# Substitutions in a minibinder against a Mur ligase C-terminal domain-containing protein

The target is a Mur ligase C-terminal domain-containing protein from an uncultured bacterium.

Target sequence: MAAIGAVFAWGLSPLEIKKALPQLKGVAHRLEFVREFKGVKYYNDTAATIPDAAISALGSFEKSIVLIAGGSDKNLDFSAFASQICDKANHLILLKGDATNKLLDKIRKCGEESFVNSIEVVDSMESAVLAAKKIAEVNSVVLLSPGAASFGLFANEFDRGDKFRDAVKKLK

Starting binder sequence: SEELYREAAEYAYRYAKAYAKKFGFSDEEQIQFNFLVQMQVEEAKKESPEALERLRAYALNFLASQ

Predicted starting complex, target first:
């Protein structure tokens, strides 16, 4: 998947780029559009099991972002992801876990007090999506891009993504 | 360095935005293109500082030519 993109930014024509993009769009669990509901677009990027992937996803949007992130740690460095969250995310919802604890420690150092105080930590994807729905503004994005492993709350990253899809599709 | 990484990522973002606007990408195409370009920044970071510098220079040259 990532190998398809490695060359495209540097020398491809606009037409060549546009021909490649639908292949990325159709990949389940990797920046997958799930639903637009009441003017808010929901994206599933549960495949982001490491910080680098989540940084890439977070940087893909111009609009206001409600980020759902965090979870379990496989002894990774979260410094860059925390910095990008402070820089790019308008709202943050964190899935309970030890990666979340590391992220919070870093975010408290770079985030404004009001942003830090508004962060919600949840213990289910249903709670995450409901929290995101409550806070998301019209024309904003809700992005699941955890940047962390799934094994604390979920069977695997695909289970995590499926629960996100289900919760989003059930929104009323 | 962290400074080089932050600059490369920022210029890559601005590049992707300017490119998509110039060539008439739809909103969804712009999102996917931004993601593609940011993935390349992350791969360059893993590869070497020189790879980040090349990416930053490429993005900056495009932006300067607009």
């Amino acid at each position: 998947m990532a190998a398809i993109g490695a060359v495209f930014a540097w020398g491809l024509s606009p037409l060549e780029i546009k021909k490649a993009l639908p292949q990325l769009k159709g990949v389940a669990h990797r920046l997958e559009f799930v639903r637009e509901f009441k003017g808010v677009k929901y994206y599933n990027d549960t495949a982001a099991t490491i910080p680098d992937a989540a940084i890439s996803a977070l940087g893909s949007f111009e609009k206001s972002i409600v980020l759902i992130a965090g979870g379990s740690d496989k002894n990774l460095d979260f410094s860059a992801f925390a910095s990008q969250i402070c820089d790019k995310a308008n709202h943050l919802i964190l899935l309970k876990g030890d990666a979340t604890n590391k992220l919070l420690d870093k975010i408290r150092k770079c985030g404004e007090e009001s942003f830090v105080n508004s962060i919600e930590v949840v213990d289910s994807m249903e709670s995450a999506v409901l929290a995101a729905k409550k806070i998301a503004e019209v024309n904003s994005v809700v992005l699941l891009s955890p940047g962390a492993a799934s094994f604390g709350l979920f069977a695997n990253e695909f289970d995590r993504g499926d629960k996100f899809r289900d919760a989003v599709k059930k929104l009323k | 360095s962290e400074e080089l990484y932050r600059e490369a990522a920022e210029y890559a973002y601005r590049y992707a935005k300017a490119y998509a606007k110039k060539f008439g990408f739809s909103d969804e195409e712009q999102i996917q293109f931004n993601f593609l370009v940011q993935m390349q920044v992350e791969e360059a970071k893993k590869e070497s500082p020189e790879a980040l510098e090349r990416l930053r220079a490429y993005a900056l040259n495009f932006l300067a030519s607009q």

All structures and binding outcomes here are computed predictions, not measurements.

## Step 1: Y15F

The Y15F variant shows essentially unchanged predicted binding. Y15, in the binder's first helix, hydrogen-bonds to the backbone of target A9. Phenylalanine lacks the hydroxyl and rests against target F8 instead, while binder L36 loses its contact with F8. The exchange appears roughly even, and the starting sequence remains the working design.

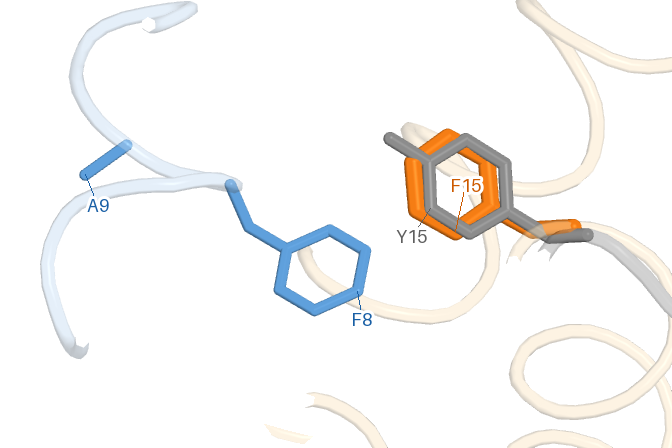
Y15F beside target F8 and A9, with the old side chain gray, the new one orange and target residues blue. Only one of the repeated predictions is pictured each time, with dashes for its possible hydrogen bonds; a bond that most other predictions lack is treated as absent in the text.

## Step 2: R54W

If R54W is tested, it should come out level with the working design. R54, in the binder's third helix, has no persistent contact with the target. The variant cannot be placed reliably, so there is no evidence that the large ring finds a partner. R54 stays.

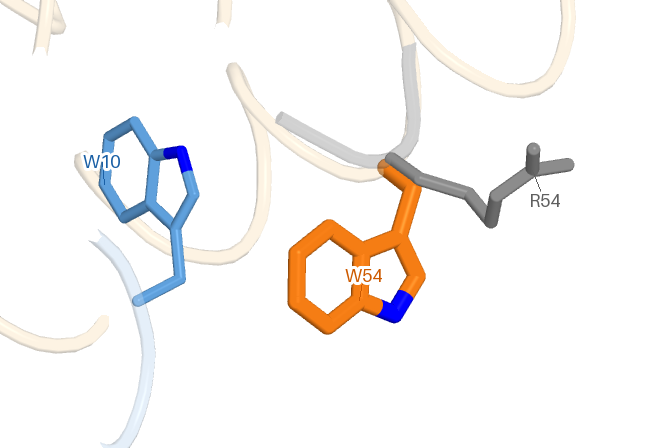
R54W with target W10.

## Step 3: Q40Y

For Q40Y, the prediction is no appreciable change from the working design. Q40, in the binder's second helix, hydrogen-bonds to the backbone of target G5, A6 and A9 and lies against these residues and W10. Replacing so well connected an amide might seem costly, but the variant's pose is uncertain and the contacts do not explain the tie. Q40 stays.

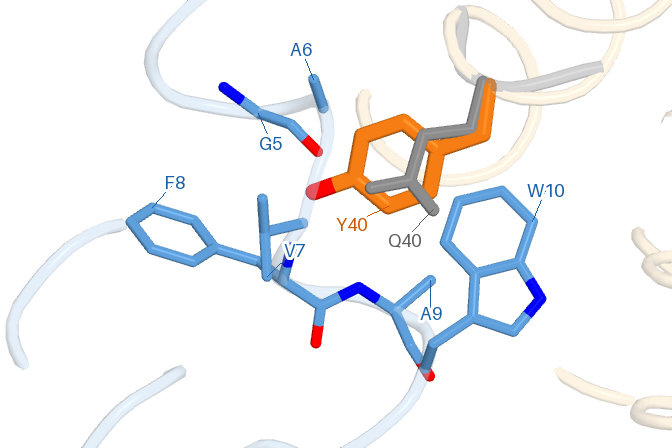
Q40Y, with the variant laid onto the earlier design's pose, near target G5 through W10.

## Step 4: E42V

Following E42V, the target is predicted to be bound better than by the working design. E42, in the binder's second helix, puts a negative charge close to target D52. Valine sits against D52 without that charge, so relief of repulsion is the likely benefit. Elsewhere, binder M39 gains contact with target S56, and binder F23 loses a backbone hydrogen bond to target K18. E42V enters the working design.

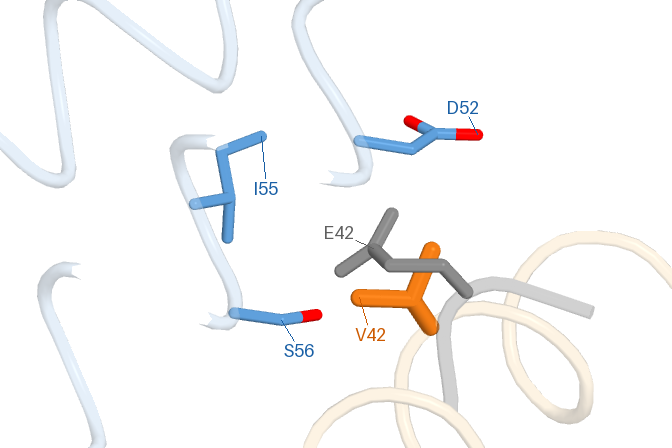
E42V among target D52, I55 and S56.

## Step 5: F35L

F35L is evaluated for its effect on binding, and the computed call is neutral. F35, in the binder's second helix, touches target R30, L31, S56 and A57, and its backbone hydrogen-bonds to target S60. Leucine keeps all of this except the A57 contact, with mixed gains and losses elsewhere. A smaller hydrophobic side chain seems sufficient, but F35 is retained.

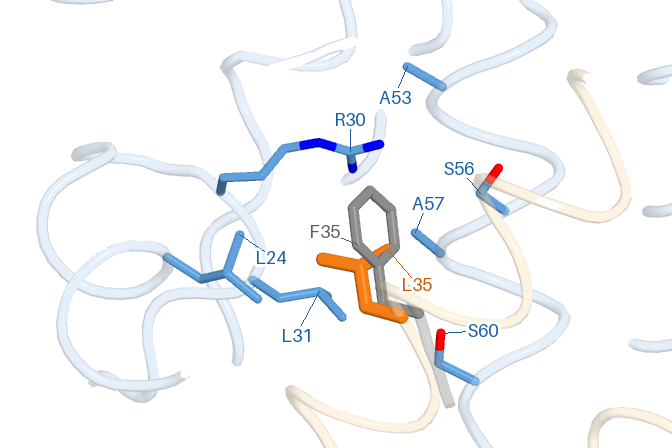
F35L with target residues including R30, L31, S56, A57 and S60.

## Step 6: Y13W

The binder bearing Y13W is predicted to engage the target less tightly than the working design does. Y13, in the binder's first helix, lies against target E62 and hydrogen-bonds to it. Tryptophan is bulkier and lacks the hydroxyl, and either difference could matter, though no dependable pose emerges to show which. Y13 stays.

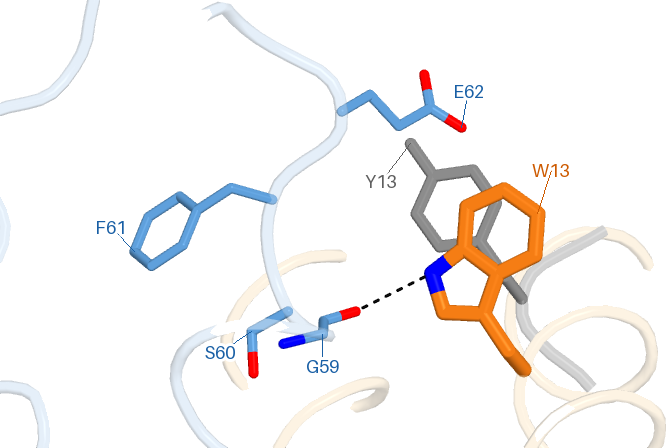
Y13W beside target G59, S60, F61 and E62.

## Step 7: F25S, E29Y and M39L

The F25S, E29Y and M39L variant shows much poorer predicted binding. In the working design, F25 in the loop after the first helix covers target I17, K18 and L21. From the second helix, E29 touches target L21 and M39 touches target S56. Serine would remove a ring from a largely hydrophobic patch, but with an unresolved pose and simultaneous changes, no single substitution can be blamed. None is kept.

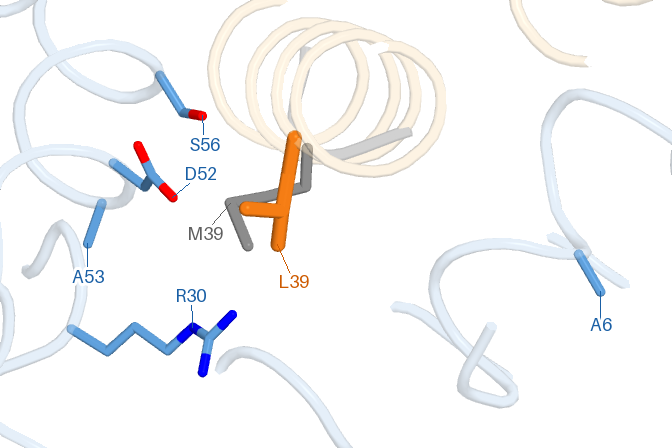
M39L with target A6, R30, D52, A53 and S56.

## Step 8: K17R

If K17R is tested, it should come out behind the working design. K17, in the binder's first helix, forms a salt bridge with target E62. Arginine preserves the charge but carries it on a broader, flat group that may fit less well. The variant's placement is too uncertain to confirm this. K17 stays.

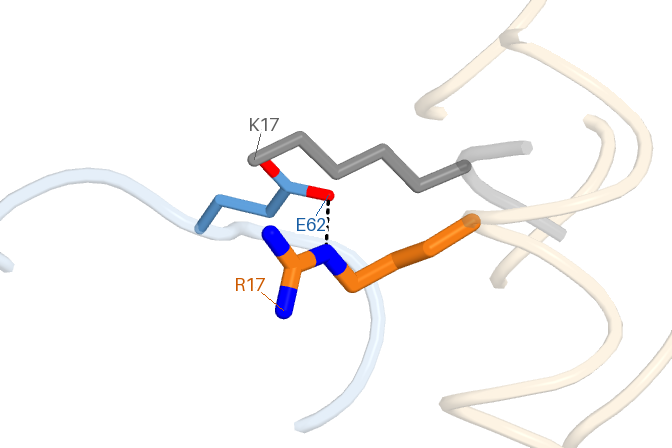
K17R with target E62.

## Step 9: I31L

For I31L, the prediction is a large improvement on the working design. Isoleucine at this second-helix position touches target Y43 and F61. Leucine keeps both and also reaches S60 and the target's own L31. Branching farther from the backbone probably fills this mostly hydrophobic site better, and leucine also favors helices. The gain comes even though binder E28 moves from target Y43 to K25 and binder Q32 loses a hydrogen bond to the target backbone. I31L joins E42V in the working design.

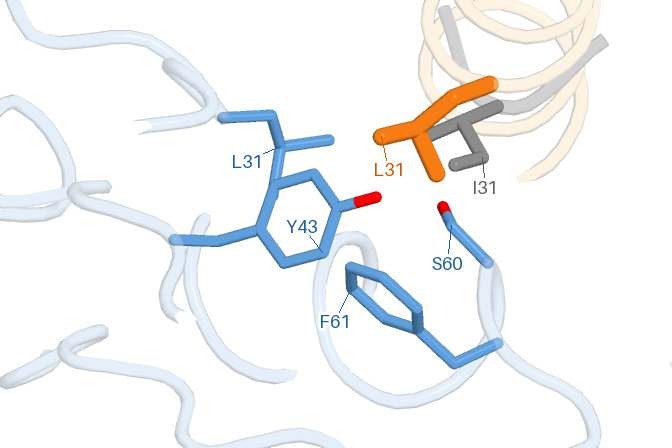
Binder I31L among target L31, Y43, S60 and F61.

## Step 10: Y58F

Following Y58F, the target should be bound about as well as by the working design. Either ring at this position in the binder's third helix rests against target F8, suggesting that the hydroxyl contributes little. New contacts elsewhere, binder Y13 with target S60 and binder F35 with target A53, bring no net gain. Y58 stays.

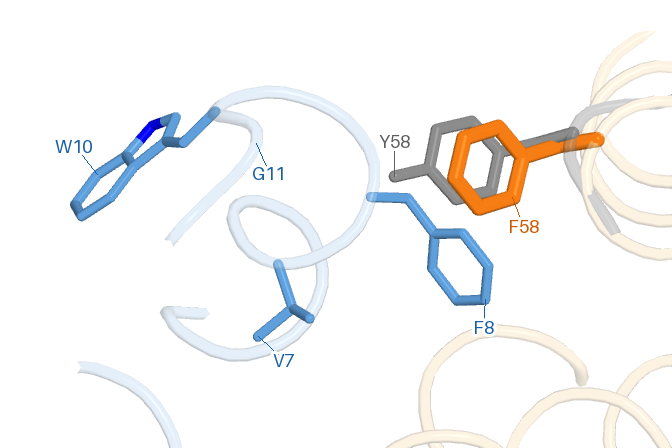
Y58F near target V7, F8, W10 and G11.

## Step 11: N34A

N34A is evaluated for its effect on binding, and the computed call is strongly unfavorable. N34, in the binder's second helix, fits against target S60, and in the starting design it also hydrogen-bonded to that residue's backbone. Alanine makes no lasting target contact. Binder R6 also loses its hydrogen bond to target S83, and binder E28 its contact with target K25, suggesting that N34 helps seat the wider interface. N34 stays.

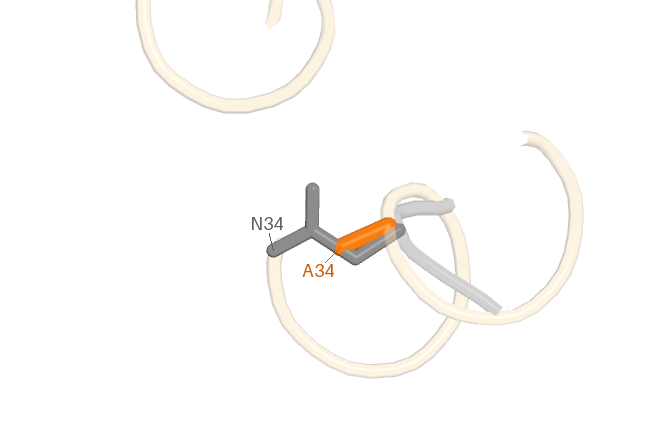
N34A, with the old binder laid onto the new pose and no target residue close enough to be drawn.

## Step 12: L55M

The binder bearing L55M is expected to engage the target about as tightly as the working design does. L55, in the binder's third helix, has no consistent target contact at this stage. The longer, flexible methionine reaches target W10, and binder Y13 gains target S60 and F61, but binder L36 loses target L24. These shifts may cancel. L55 stays.

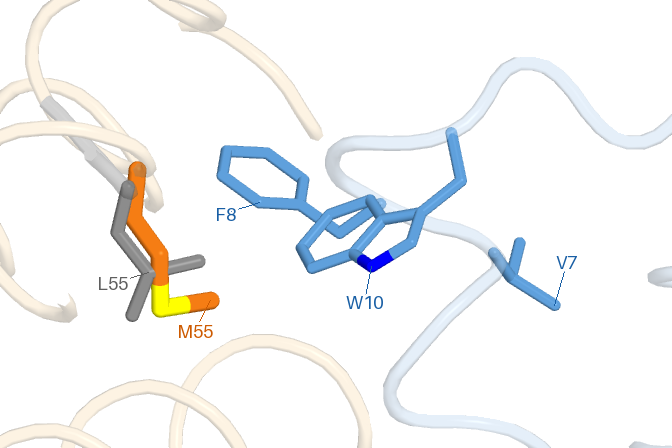
L55M near target V7, F8 and W10.

## Step 13: R6K

The R6K variant shows predicted binding much like that of the working design. R6, early in the binder's first helix, hydrogen-bonds to target S83 and forms a salt bridge with target D87. Lysine still touches D87 but makes neither polar interaction. Binder E2 picks up a hydrogen bond to S83, which may compensate. The substitution is not carried forward from this step.

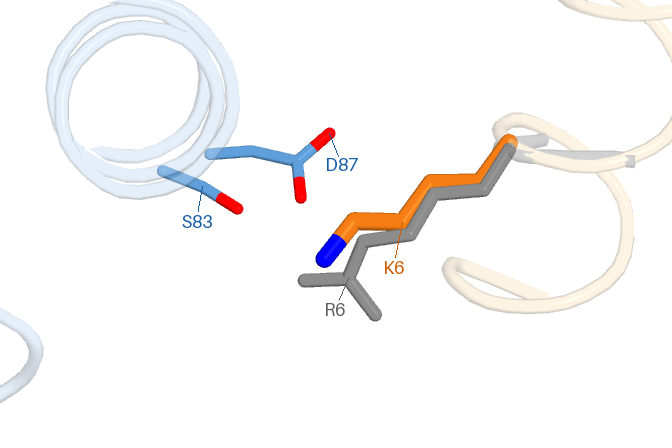
R6K beside target S83 and D87.

## Step 14: V42T

If V42T is tested, it should come out far behind the working design. Binder V42 lies against target D52 and I55. Threonine has a similar shape, keeps D52 and adds a hydrogen bond to target S56, but loses I55. Binder L31, F35 and Q38 each lose an interaction too. Taken with E42V, this suggests that the site prefers a nonpolar side chain, and that a new hydrogen bond need not repay lost packing. V42 stays.

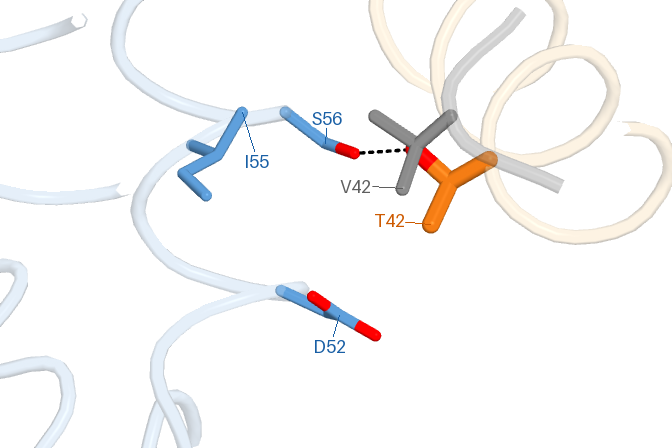
V42T among target D52, I55 and S56.

## Step 15: E2L, R6K and A9L

For E2L, R6K and A9L together, the prediction is an improvement on the working design. All lie in the binder's first helix. E2 only grazes target S83, whereas L2 rests on target A80. K6 now keeps arginine's hydrogen bond to target S83 and salt bridge with D87. Binder A9 has no regular partner, whereas L9 reaches target I55 and Q84.

Binder Y5 also gains a hydrogen bond to target D52 and contacts with I55 and A80, although some interactions elsewhere disappear, including the hydrogen bond from binder Y13 to target E62. Since R6K alone was neutral, the added hydrophobic packing is a plausible cause, but neither leucine is tested as a lone addition. All three substitutions enter the working design.

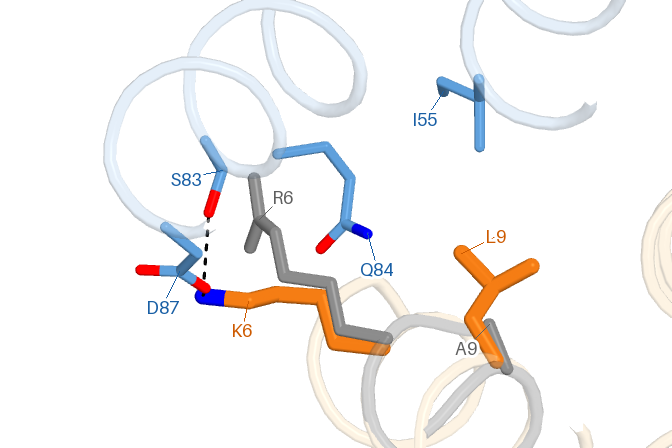
R6K and A9L, with the old binder laid onto the new pose, near target I55, S83, Q84 and D87.

## Step 16: L9K

Following L9K, the target is predicted to be bound worse than by the working design. Lysine trades leucine's packing against target I55 and Q84 for a hydrogen bond to Q84. Binder L2 loses target A80, and binder Y5 loses target D52 and I55. Hydrogen bonds gained elsewhere do not make up the difference, so L9 probably helps hold this end of the helix against the target. L9 stays.

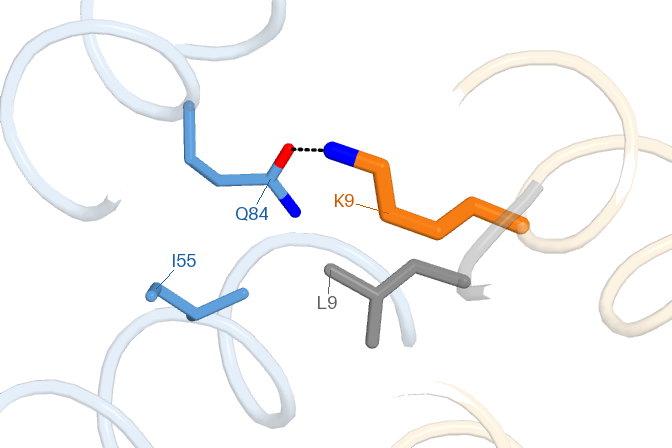
L9K beside target I55 and Q84.

## Step 17: L9A, L31Y and Q32H

L9A, L31Y and Q32H are evaluated together, and the computed call on binding is strongly unfavorable. Alanine shortens the side chain that reaches target I55 and Q84. Tyrosine may crowd the site formed by target L31, Y43, S60 and F61. Histidine replaces a second-helix glutamine lying along target L21, L24 and K25. The variant yields no trustworthy pose, and the effects cannot be separated. None is kept.

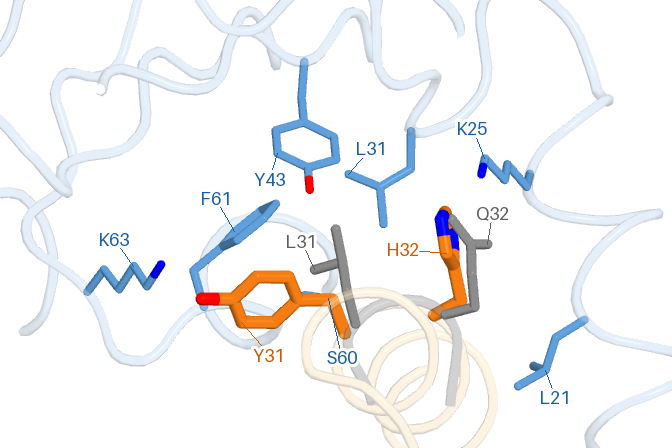
Binder L31Y and Q32H with target residues including L21, K25, L31, Y43, S60 and F61.

## Step 18: Y19F, Q38F and L55P

The binder bearing Y19F, Q38F and L55P is predicted to engage the target far less tightly than the working design does. In the first helix, F19 keeps target P14 and I17 but loses tyrosine's hydrogen bond to the backbone of target L12. In the second, F38 keeps target S56 and G59 and adds S60. P55, like L55 in the working design, touches target W10, but proline could distort the third helix.

Binder L9, E10 and A12 also lose their respective contacts with target Q84, K88 and W10. The loss cannot be assigned to one substitution, and none is kept.

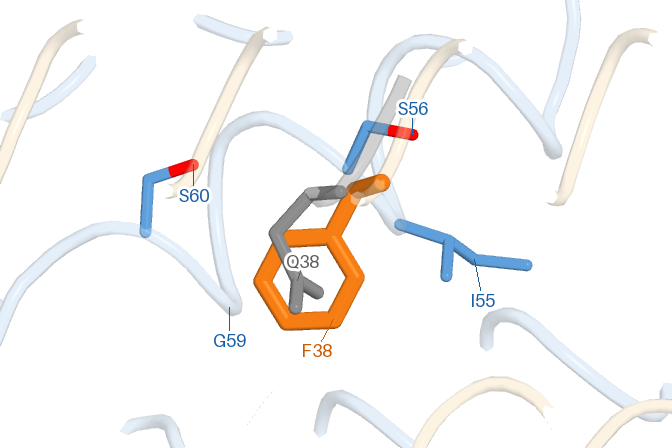
Q38F near target I55, S56, G59 and S60.

## The final design

The best design comes from step 15 and carries E2L, R6K, A9L, I31L and E42V. It is predicted to bind far better than the starting design, with a confidently modelled interface.

Final binder sequence: SLELYKEALEYAYRYAKAYAKKFGFSDEEQLQFNFLVQMQVVEAKKESPEALERLRAYALNFLASQ

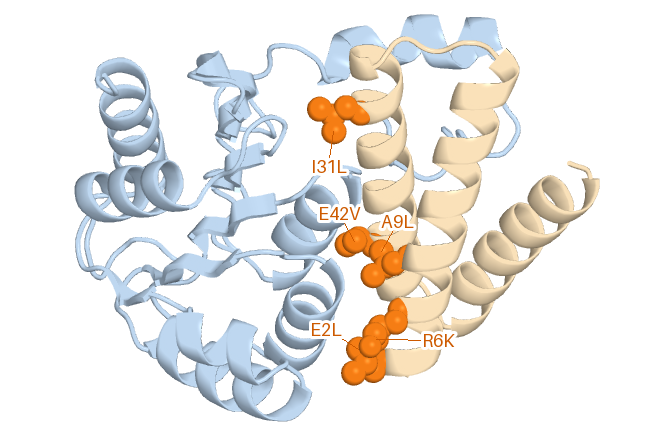
The final complex, with the target pale blue, the binder pale orange and side chains that differ from the start as orange spheres.

## What this target wants from a binder

The predictions favor well-fitted nonpolar side chains at key sites: leucine at binder position 31 against target L31, Y43, S60 and F61; valine at 42 beside target D52; and leucine at 9 against target I55 and Q84. They also favor keeping binder N34 against target S60, and binder Y13 and K17 beside target E62.

In the final model, binder Y19, F23, F25 and F33 cover the target's P14 to L21 stretch, while the remaining contacts include all three helices converging on target W10. Binder K6 pairs with target D87, and binder L2 touches target A80. The separate value of these contacts is less certain. Tested substitutions at binder positions 15, 35, 40, 54 and 58, along with L55M, make little predicted difference.

The predictions argue against an acidic or hydroxyl-bearing side chain at binder position 42, lysine at 9, alanine at 34, tryptophan at 13 and arginine at 17. At positions 9 and 42, they favor preserving hydrophobic packing over trading it for a hydrogen bond.